Sequence changes in a minibinder directed at a cytidyltransferase-like protein

The target was a cytidyltransferase-like domain-containing protein from Bacillaceae.

Target sequence: MNSKLVTVNSLVDIVKEQKKKQHNIILAGGCFDFFHPGHLDYLREAKLLNGVVIVGVNSDQSFTKVKGKPPLFTFMDRVSILSALEYVDYVVKIDEFNLADMIEKIKPNYFVKGIDYKGKLIPEHRTAHIVGTKVLCLGKRKRFSSTELKNTLKY

Starting binder: QDEDIEEDFKYTELLDKIFDLLEEVAENGEFDEETAEFLVKTIFQLYKEFDFEYDEETVENLAFFIAQFLGLDEDEEGELKKLFLERLEEEQ

Folding the sequences together gives this model.
């Protein structure tokens, strides 16, 4: 089964072709370390926006910078999990701290965050505003957290 | 589904207004106590107007993000956090 992982350059071309077909482009971000049902709810709702769902996944290095410790699952493990989901069309690696550069490059119709971000400031907002990307907060109230689950398993 | 997207437009509008405010504050120079109180009061009113949850996590996000945006030091960030928390306590 083929991975859905694409390079940034390939993704730019894919997005151009999908926009020609009048398809919505949806960019979803996340670390996606300890995958749980909350991640599934989030991605399902992204797919319901009726378009191409692109997931930006932090590299192991950017994950470590954002979270302060290395991920439980490697980048390729996390990509493998996401590639198996029917709601995900493409996966792209994110080496930066946030997705602002990716938003500028592909200019998605939607940039989606988890519901827990609703009402909070995000670093991608100004870039999204400039390029005309709509920011949405999706998912159900947080029932799970990769960090909390990992902490519980340790004790 | 279109209704769910429309309901999220308020979030985008809240953020637009806060960023516009922060840019105006950044252009006007010194960050002092009067500016901090004005900023906190105005942002708190925006949260009420748009009916968004204003809780301790939101206060942490606001203080941290605003300090990064305006280039404030740790003491100034702490002052902002205190002012935002006072508004939270007034609502309870």
């Amino acid at each position: 089964m083929n991975s859905k992982l694409v390079t940034v350059n390939s993704l730019v071309d894919i997005v151009k072709e999908q926009k020609k077909k009048q398809h919505n482009i949806i960019l979803a971000g996340g670390c996606f370390d300890f995958f749980h049902p909350g991640h599934l709810d989030y991605l399902r709702e992204a797919k319901l926006l009726n378009g191409v769902v692109i997931v930006g996944v932090n590299s192991d290095q950017s994950f470590t910078k954002v979270k302060g410790k290395p991920p439980l699952f490697t980048f390729m493990d996390r990509v493998s999990i996401l590639s198996a989901l029917e709601y995900v069309d493409y996966v792209v690696k994110i080496d930066e701290f946030n997705l602002a550069d990716m938003i500028e490059k592909i200019k998605p119709n939607y940039f989606v965050k988890g519901i827990d971000y609703k009402g909070k400031l995000i670093p991608e907002h100004r870039t999204a505003h400039i390029v005309g990307t709509k920011v949405l907060c999706l998912g159900k109230r947080k029932r799970f957290s990769s960090t909390e689950l990992k902490n519980t398993l340790k004790y | 589904q279109d209704e769910d997207i429309e309901e999220d437009f308020k979030y985008t509008e809240l953020l637009d207004k806060i960023f516009d405010l922060l840019e105006e504050v950044a252009e006007n120079g010194e960050f002092d106590e009067e500016t901090a109180e004005f900023l906190v009061k105005t942002i708190f009113q925006l949260y009420k107007e748009f009916d968004f949850e204003y809780d301790e996590e939101t206060v942490e996000n606001l203080a941290f993000f605003i300090a990064q945006f305006l280039g404030l030091d740790e003491d100034e960030e702490g002052e902002l956090k205190k002012l935002f928390l006072e508004r939270l306590e007034e609502e309870q």

All structures and effects on binding described here were computed by a prediction model, and none was measured.

(1) The first mutant, Y11E/L14I/D20T, altered helix 1 of the starting template. Tyr11 had hydrogen-bonded to the backbone of target Tyr117 and Lys120 and lay against Lys118, Gly119 and Cys137. Leu14 had grazed target Gly119, and Asp20 had formed a salt bridge with target Arg126. The mutant was expected to be a weaker binder, and no reliable complex emerged. Losing the ring, the ion pair or both may have been responsible.

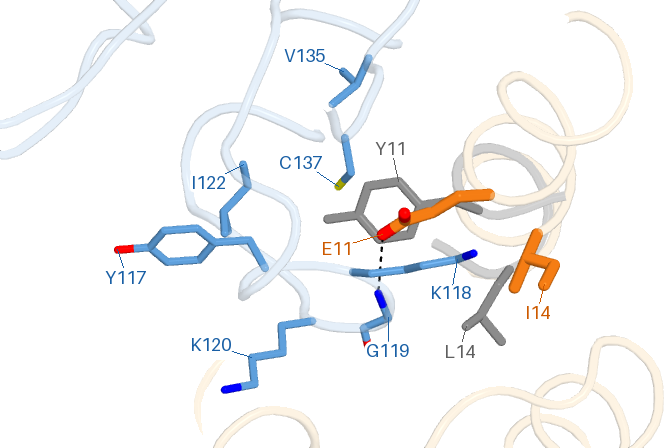
Y11E and L14I near target Tyr117, Lys118, Gly119 and Lys120, with old side chains in gray, new ones in orange and target residues in blue. Each close-up shows one of several predicted models, with close polar atoms joined by dashes; some don't hold up in repeat predictions, and the text doesn't count them.

(2) D8Y/D16S/I66F replaced two acids in helix 1 and a helix 3 residue with no lasting target contact. Asp8 had paired with target Lys118 and touched Leu136, while Asp16 had hydrogen-bonded to target His125. This mutant underperformed in silico and could not be placed with confidence. Tyrosine cannot form the ion pair, and serine may have been too short to reach the histidine.

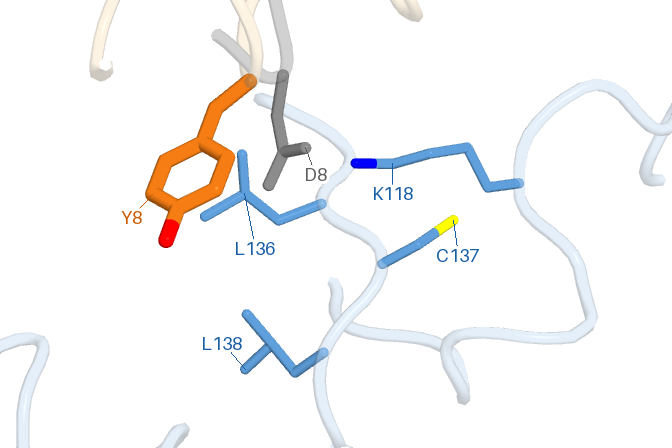
D8Y, superposed on the template's pose, beside target Lys118, Leu136 and Cys137.

(3) Y11L changed only the helix 1 tyrosine that lay along target residues 117 to 120. By the model, the mutant was far less likely to bind, and its position remained uncertain. Leucine lacks both the hydroxyl and the broad ring, on which this template apparently depended.

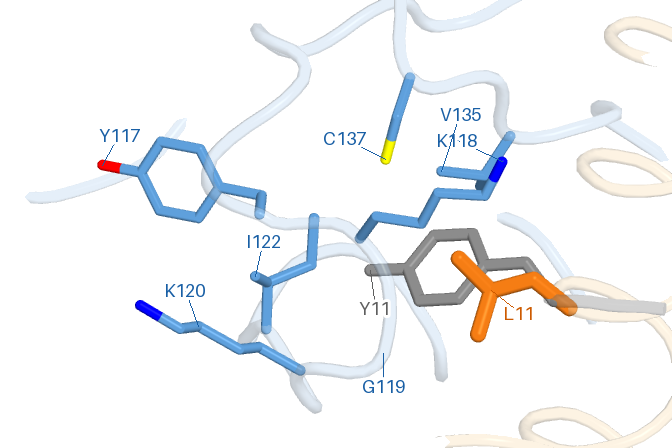
Y11L beside target Tyr117, Lys118, Gly119 and Lys120.

(4) I18K/E23S/Y47E touched three contacts. In helix 1, Ile18 had rested on target Leu121 and Glu23 had paired with target Arg126; in helix 2, Tyr47 had hydrogen-bonded to the backbone of target Gly119. The mutant scored far below the template, with no dependable pose. A charge placed against the leucine was one plausible cost, alongside the removal of two polar contacts.

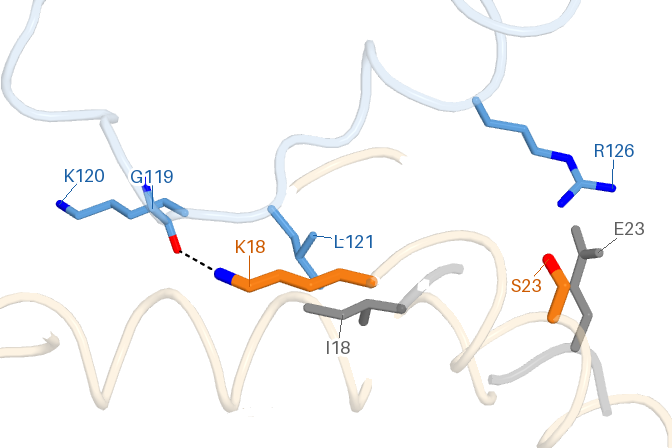
I18K and E23S near target Leu121 and Arg126.

(5) F65E exchanged a helix 3 ring that had covered target Leu121, Ile122 and Pro123 for an acid. The change was predicted to improve binding greatly, and the mutant became the template. Glu65 still touched Leu121 and Pro123, while binder Tyr11 gained contact with target Lys120 and Ile122, and binder Phe19 with Leu121. Removing the ring may have let helix 1 settle more closely. The negative charge may also have suited this lysine-bearing loop, although Glu65 formed no salt bridge.

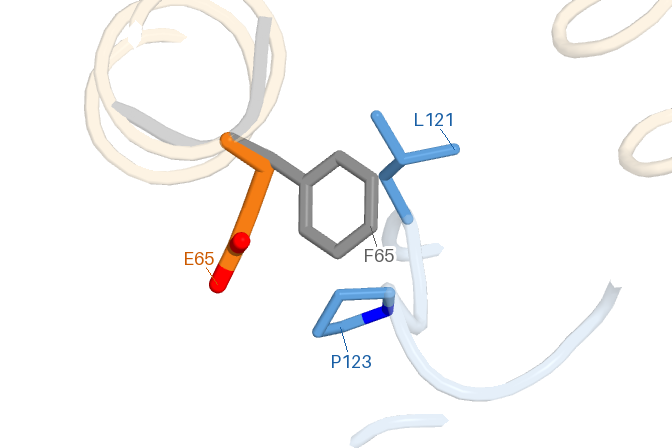
F65E beside target Leu121 and Pro123, with the earlier binder superposed on the mutant's pose.

(6) Y11L/T12N/T58L revisited Tyr11, still bonded to the backbone of the target loop. Its neighbor Thr12 had only brushed target His125, as Thr58 in helix 3 had brushed target Lys120. The mutant outperformed the template in silico and replaced it. Leu11 lay against target Lys118 and Gly119, Leu58 met Lys120, and Asn12 hydrogen-bonded to His125 and the backbone of Val135. Binder Glu7 gained a salt bridge to Lys118 and Asp8 a hydrogen bond to the backbone of target Cys137, although binder Asp16 and Phe19 lost contact with target Arg126. These new anchors, perhaps helped by Glu65, presumably made up for the tyrosine whose loss had been so costly in mutant 3.

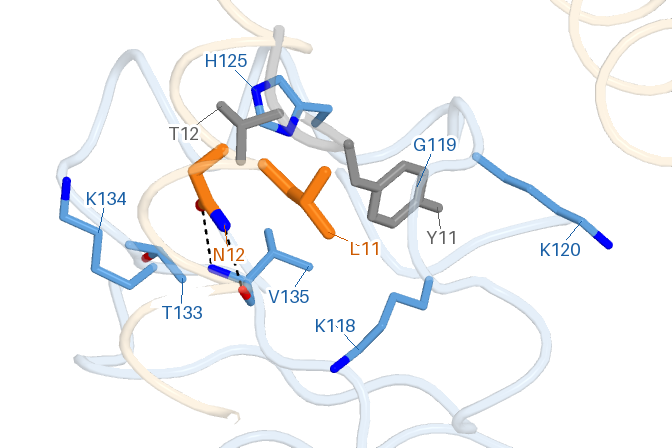
Y11L and T12N near target Lys118, Gly119, His125 and Val135.

(7) In F52V/N61A/K81F, the loop residue Phe52 had covered target Lys118 and Gly119. Asn61 in helix 3 had touched target Lys120 and Leu121 and hydrogen-bonded to the latter's backbone, whereas Lys81 in helix 4 had no steady partner. A much weaker binder was expected. Val52 scarcely reached Gly119, and neither Ala61 nor Phe81 held the target, suggesting that the shorter side chains at 52 and 61 had loosened the grip on the loop.

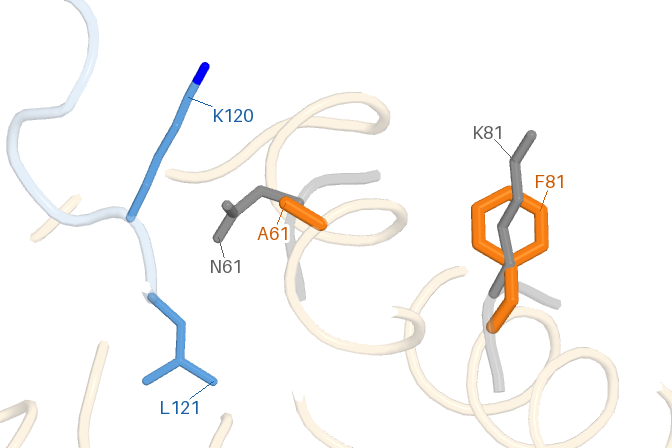
N61A and K81F, shown with target Lys120 and Leu121.

(8) D4L replaced an acid early in helix 1 that had only skimmed target Lys118. The mutant scored below the template. Leu4 found no stable partner, and small gains and losses were scattered over the interface. The contacts offered no clear explanation, though an exposed hydrophobic group may have suited this edge poorly.

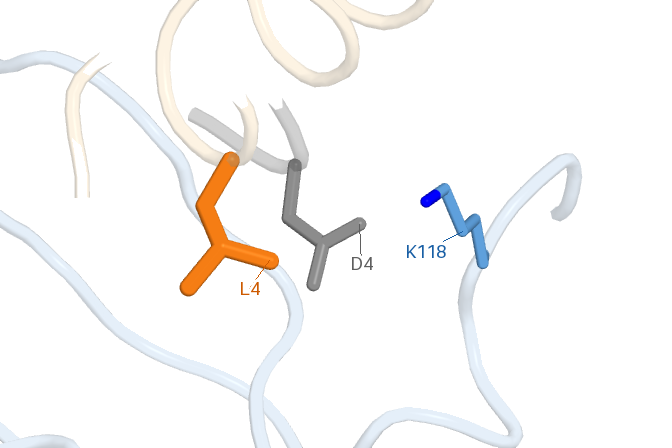
D4L near target Lys118.

(9) E23D/Y47F/N61A altered the helix 1 salt bridge to target Arg126 and the hydrogen bonds from helices 2 and 3 to the backbone of target Gly119 and Leu121. The combination was predicted to impair binding severely. Asp23 and Phe47 lost steady contact, and Ala61 merely touched Leu121. Even conservative changes can remove the reach or the donor that an interaction needs, which probably happened here.

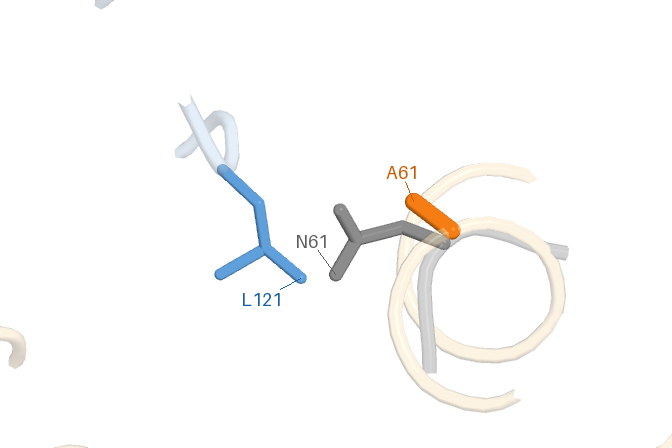
N61A beside target Leu121, with the template superposed on the mutant's pose.

(10) Q1I/Y47T/F52T changed the binder's first residue, which had grazed target Glu45, Leu48 and Leu49, and the two aromatic residues facing target Gly119. The model judged the mutant much less likely to bind. None of the new side chains kept a steady contact, and the binder shifted. Threonine was probably too short to stand in for either ring.

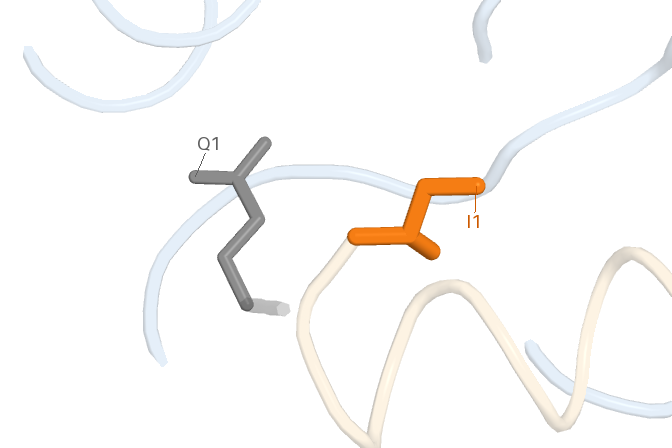
Q1I, with the template superposed on the mutant's pose and no target residue close enough to be drawn.

(11) L11S/L15H/N61Y involved two helix 1 leucines, Leu11 against target Lys118 and Gly119 and Leu15 against target Lys120, Leu121 and His125, together with the backbone-binding Asn61. It underperformed badly in silico and gave no trustworthy complex. Polar replacements may have spoiled the central packing, and tyrosine may have crowded the space used by asparagine.

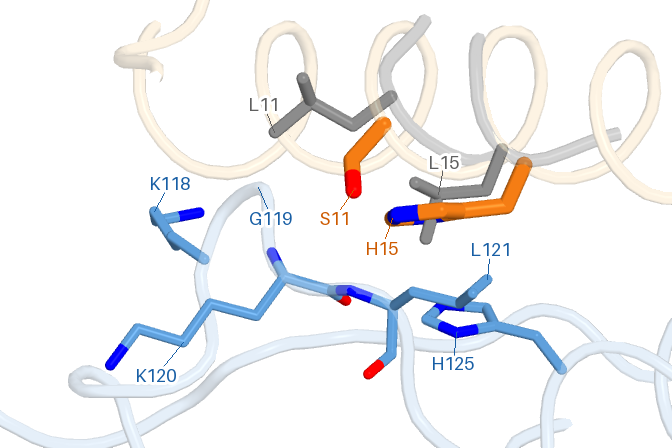
L11S and L15H near target Lys118, Gly119, Lys120, Leu121 and His125.

(12) D8N neutralized the helix 1 acid that had paired with target Lys118, touched Leu136 and hydrogen-bonded to the backbone of Cys137. The mutant scored far below the template. Asn8 kept the last two contacts but lost the salt bridge, and binder Phe9 and Leu11 also gave up some packing. Because the two side chains are nearly the same shape, the missing charge was the likeliest cause.

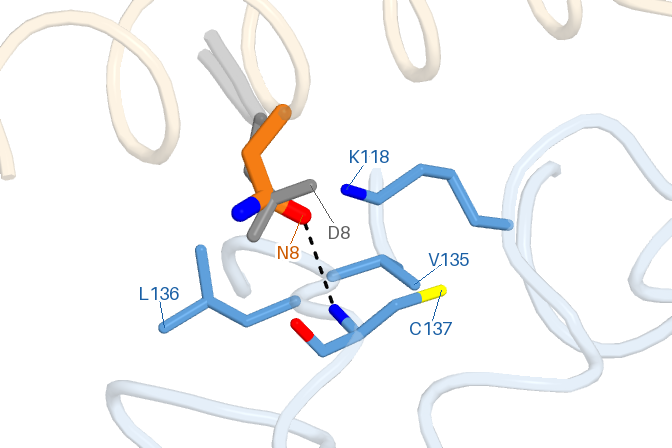
D8N beside target Lys118, Leu136 and Cys137.

(13) E65K reversed the charge of the helix 3 residue resting on target Leu121. The mutant was expected to be a far weaker binder and had no well-defined pose. Since lysine is also flexible and lacks a ring, the benefit of F65E probably involved charge as well as shape; a cation may have been repelled by the target loop's lysines.

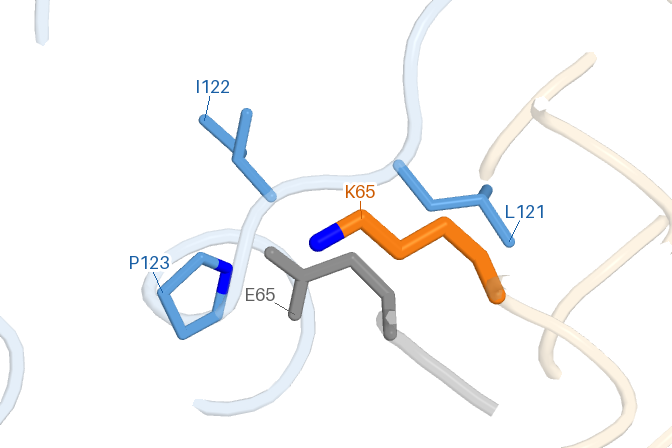
E65K near target Leu121, Ile122 and Pro123.

(14) F9L/Y47F/N61S trimmed Phe9 in helix 1, which had lain on target Lys134 and Leu136, and changed both residues that bonded to the backbone of target Gly119 and Leu121. The prediction was for greatly impaired binding. Leu9 retained only Lys134, Phe47 lost contact, and Ser61 touched Leu121 without a hydrogen bond. As in mutant 9, both backbone bonds had gone, making them a likely shared cause.

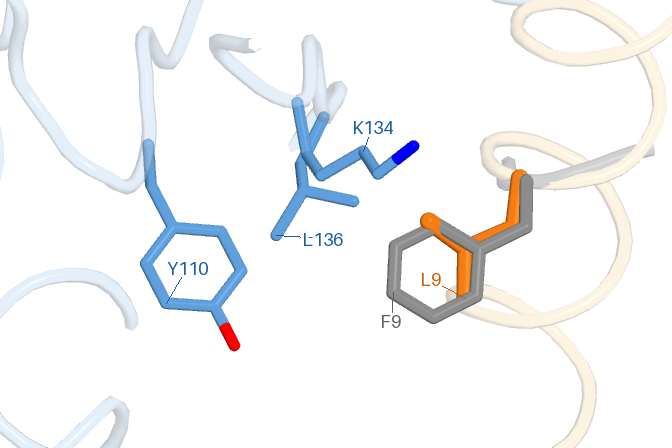
F9L beside target Lys134 and Leu136.

(15) F9L/Y54W/G78A combined the same trimming of Phe9 with changes at Tyr54, in a loop, and Gly78, in helix 4, neither of which had steady target contact. By the model this mutant was more likely to bind, and it became the template. Leu9 touched target Lys134, binder Ile5 took up contact with target Leu136, and Trp54 and Ala78 made no lasting contact. Alanine may have steadied its helix, but no single change could be credited. The result did suggest that F9L had not been the main liability in mutant 14.

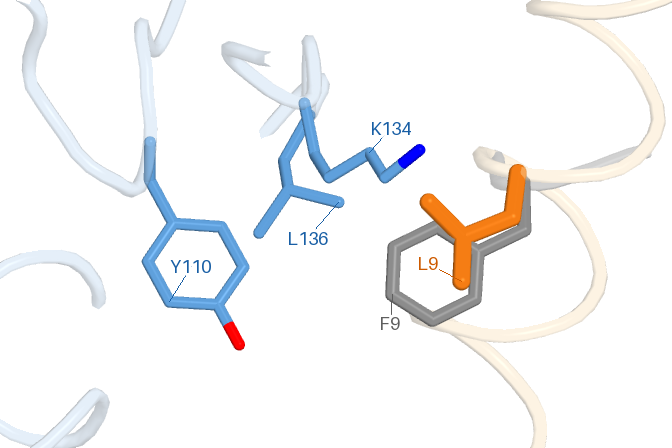
F9L shown with target Tyr110, Lys134 and Leu136.

(16) N12Y/D20W/E23W put three aromatic residues into helix 1. Asn12 had hydrogen-bonded to target His125 and Val135, and both acids had paired with target Arg126. The mutant underperformed by a wide margin in silico, with no credible placement. The rings could not form the ion pairs and may have been too bulky.

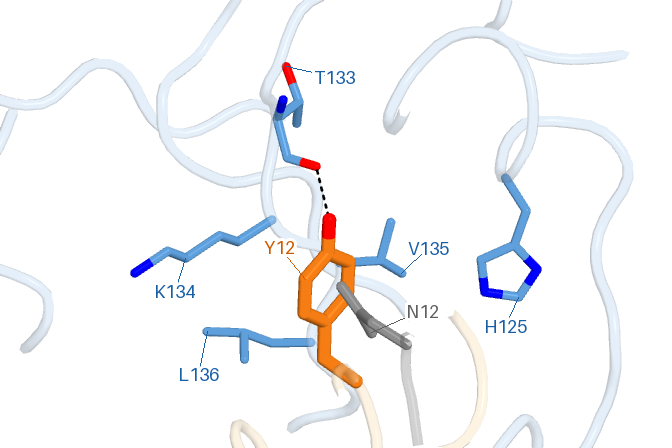
N12Y near target His125, Lys134 and Val135.

(17) D4S changed an early helix 1 residue that had no steady contact in this template. The mutant scored about level with the template, which was retained. Ser4 grazed target Lys118, and binder Asn61 lost its packing on target Leu121. Together with D4L, this suggested that position 4 needed no charge but preferred a small polar group.

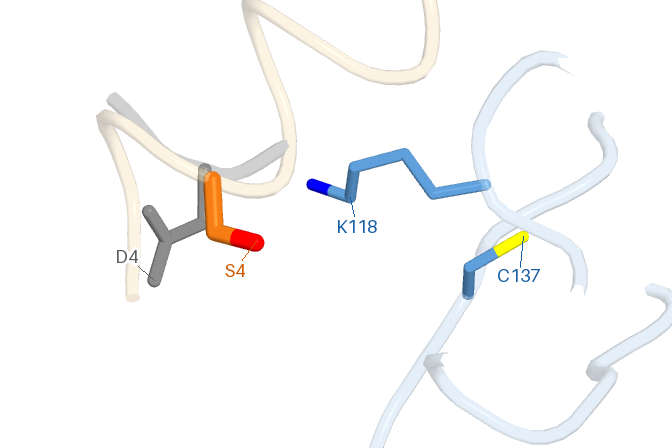
D4S near target Lys118 and Cys137.

(18) E7R/D8E/E65Q altered the two helix 1 acids paired with target Lys118 and neutralized Glu65, which lay on target Leu121. A much weaker binder was predicted. Glu8 preserved the salt bridge and Gln65 the leucine contact, but Arg7 brought a positive charge close to Lys118, and binder Asn12 and Asp16 each lost a backbone hydrogen bond with target His125. Repulsion and the loss of negative charge were plausible causes, though their shares could not be separated.

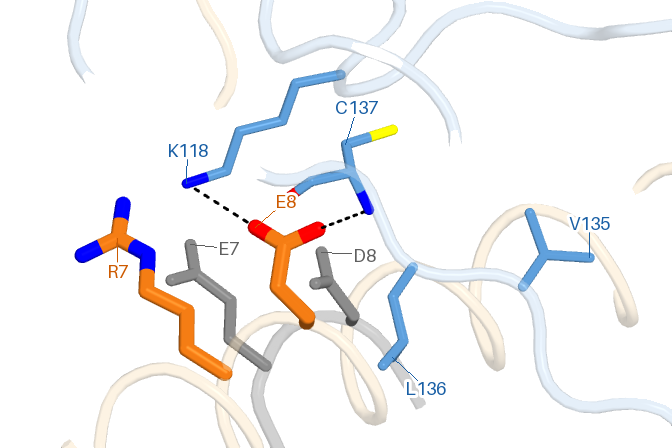
E7R and D8E near target Lys118, Leu136 and Cys137.

The best design was mutant 15, which carried F9L/Y11L/T12N/Y54W/T58L/F65E/G78A. It scored far above the starting binder, and its interface was modelled with confidence.

Final binder: QDEDIEEDLKLNELLDKIFDLLEEVAENGEFDEETAEFLVKTIFQLYKEFDFEWDEELVENLAFEIAQFLGLDEDEEAELKKLFLERLEEEQ

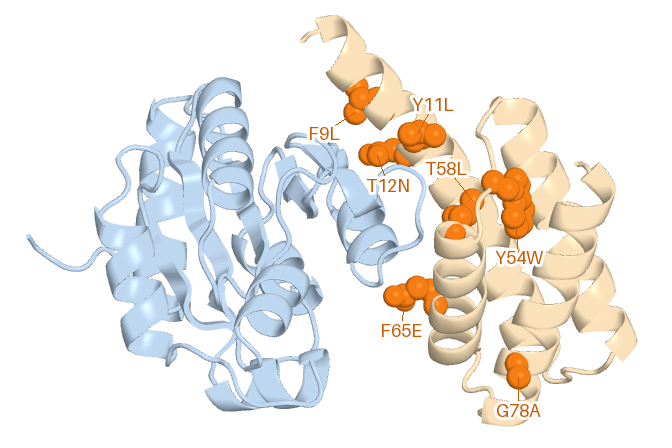
The final complex, with the target in pale blue, the binder in pale orange and the side chains that differ from the start as orange spheres.

The predictions favored a binder that met the target's basic residues with acids: Glu7 and Asp8 for Lys118, Glu57 for Lys120, and Asp20 and Glu23 for Arg126. Single changes supported a negative charge most directly at positions 8 and 65. Within this charged rim, binder Leu15, Ile18, Phe19, Leu58 and Leu62 supplied nonpolar packing around target Lys120, Leu121 and His125, while Phe52 covered Lys118 and Gly119.

The favored designs also bonded to the target's backbone, through binder Tyr47 to Gly119, Asn61 to Leu121, Asn12 to Val135 and Asp8 to Cys137, although most of these were tested only in combination. Leucine served at position 11 only in the company of Asn12, Leu58 and Glu65. The model disfavored positive charge at 7 or 65, leucine at 4, and combinations that made the central packing polar, shortened the aromatic residues at 47 and 52, or replaced polar anchors with bulky rings.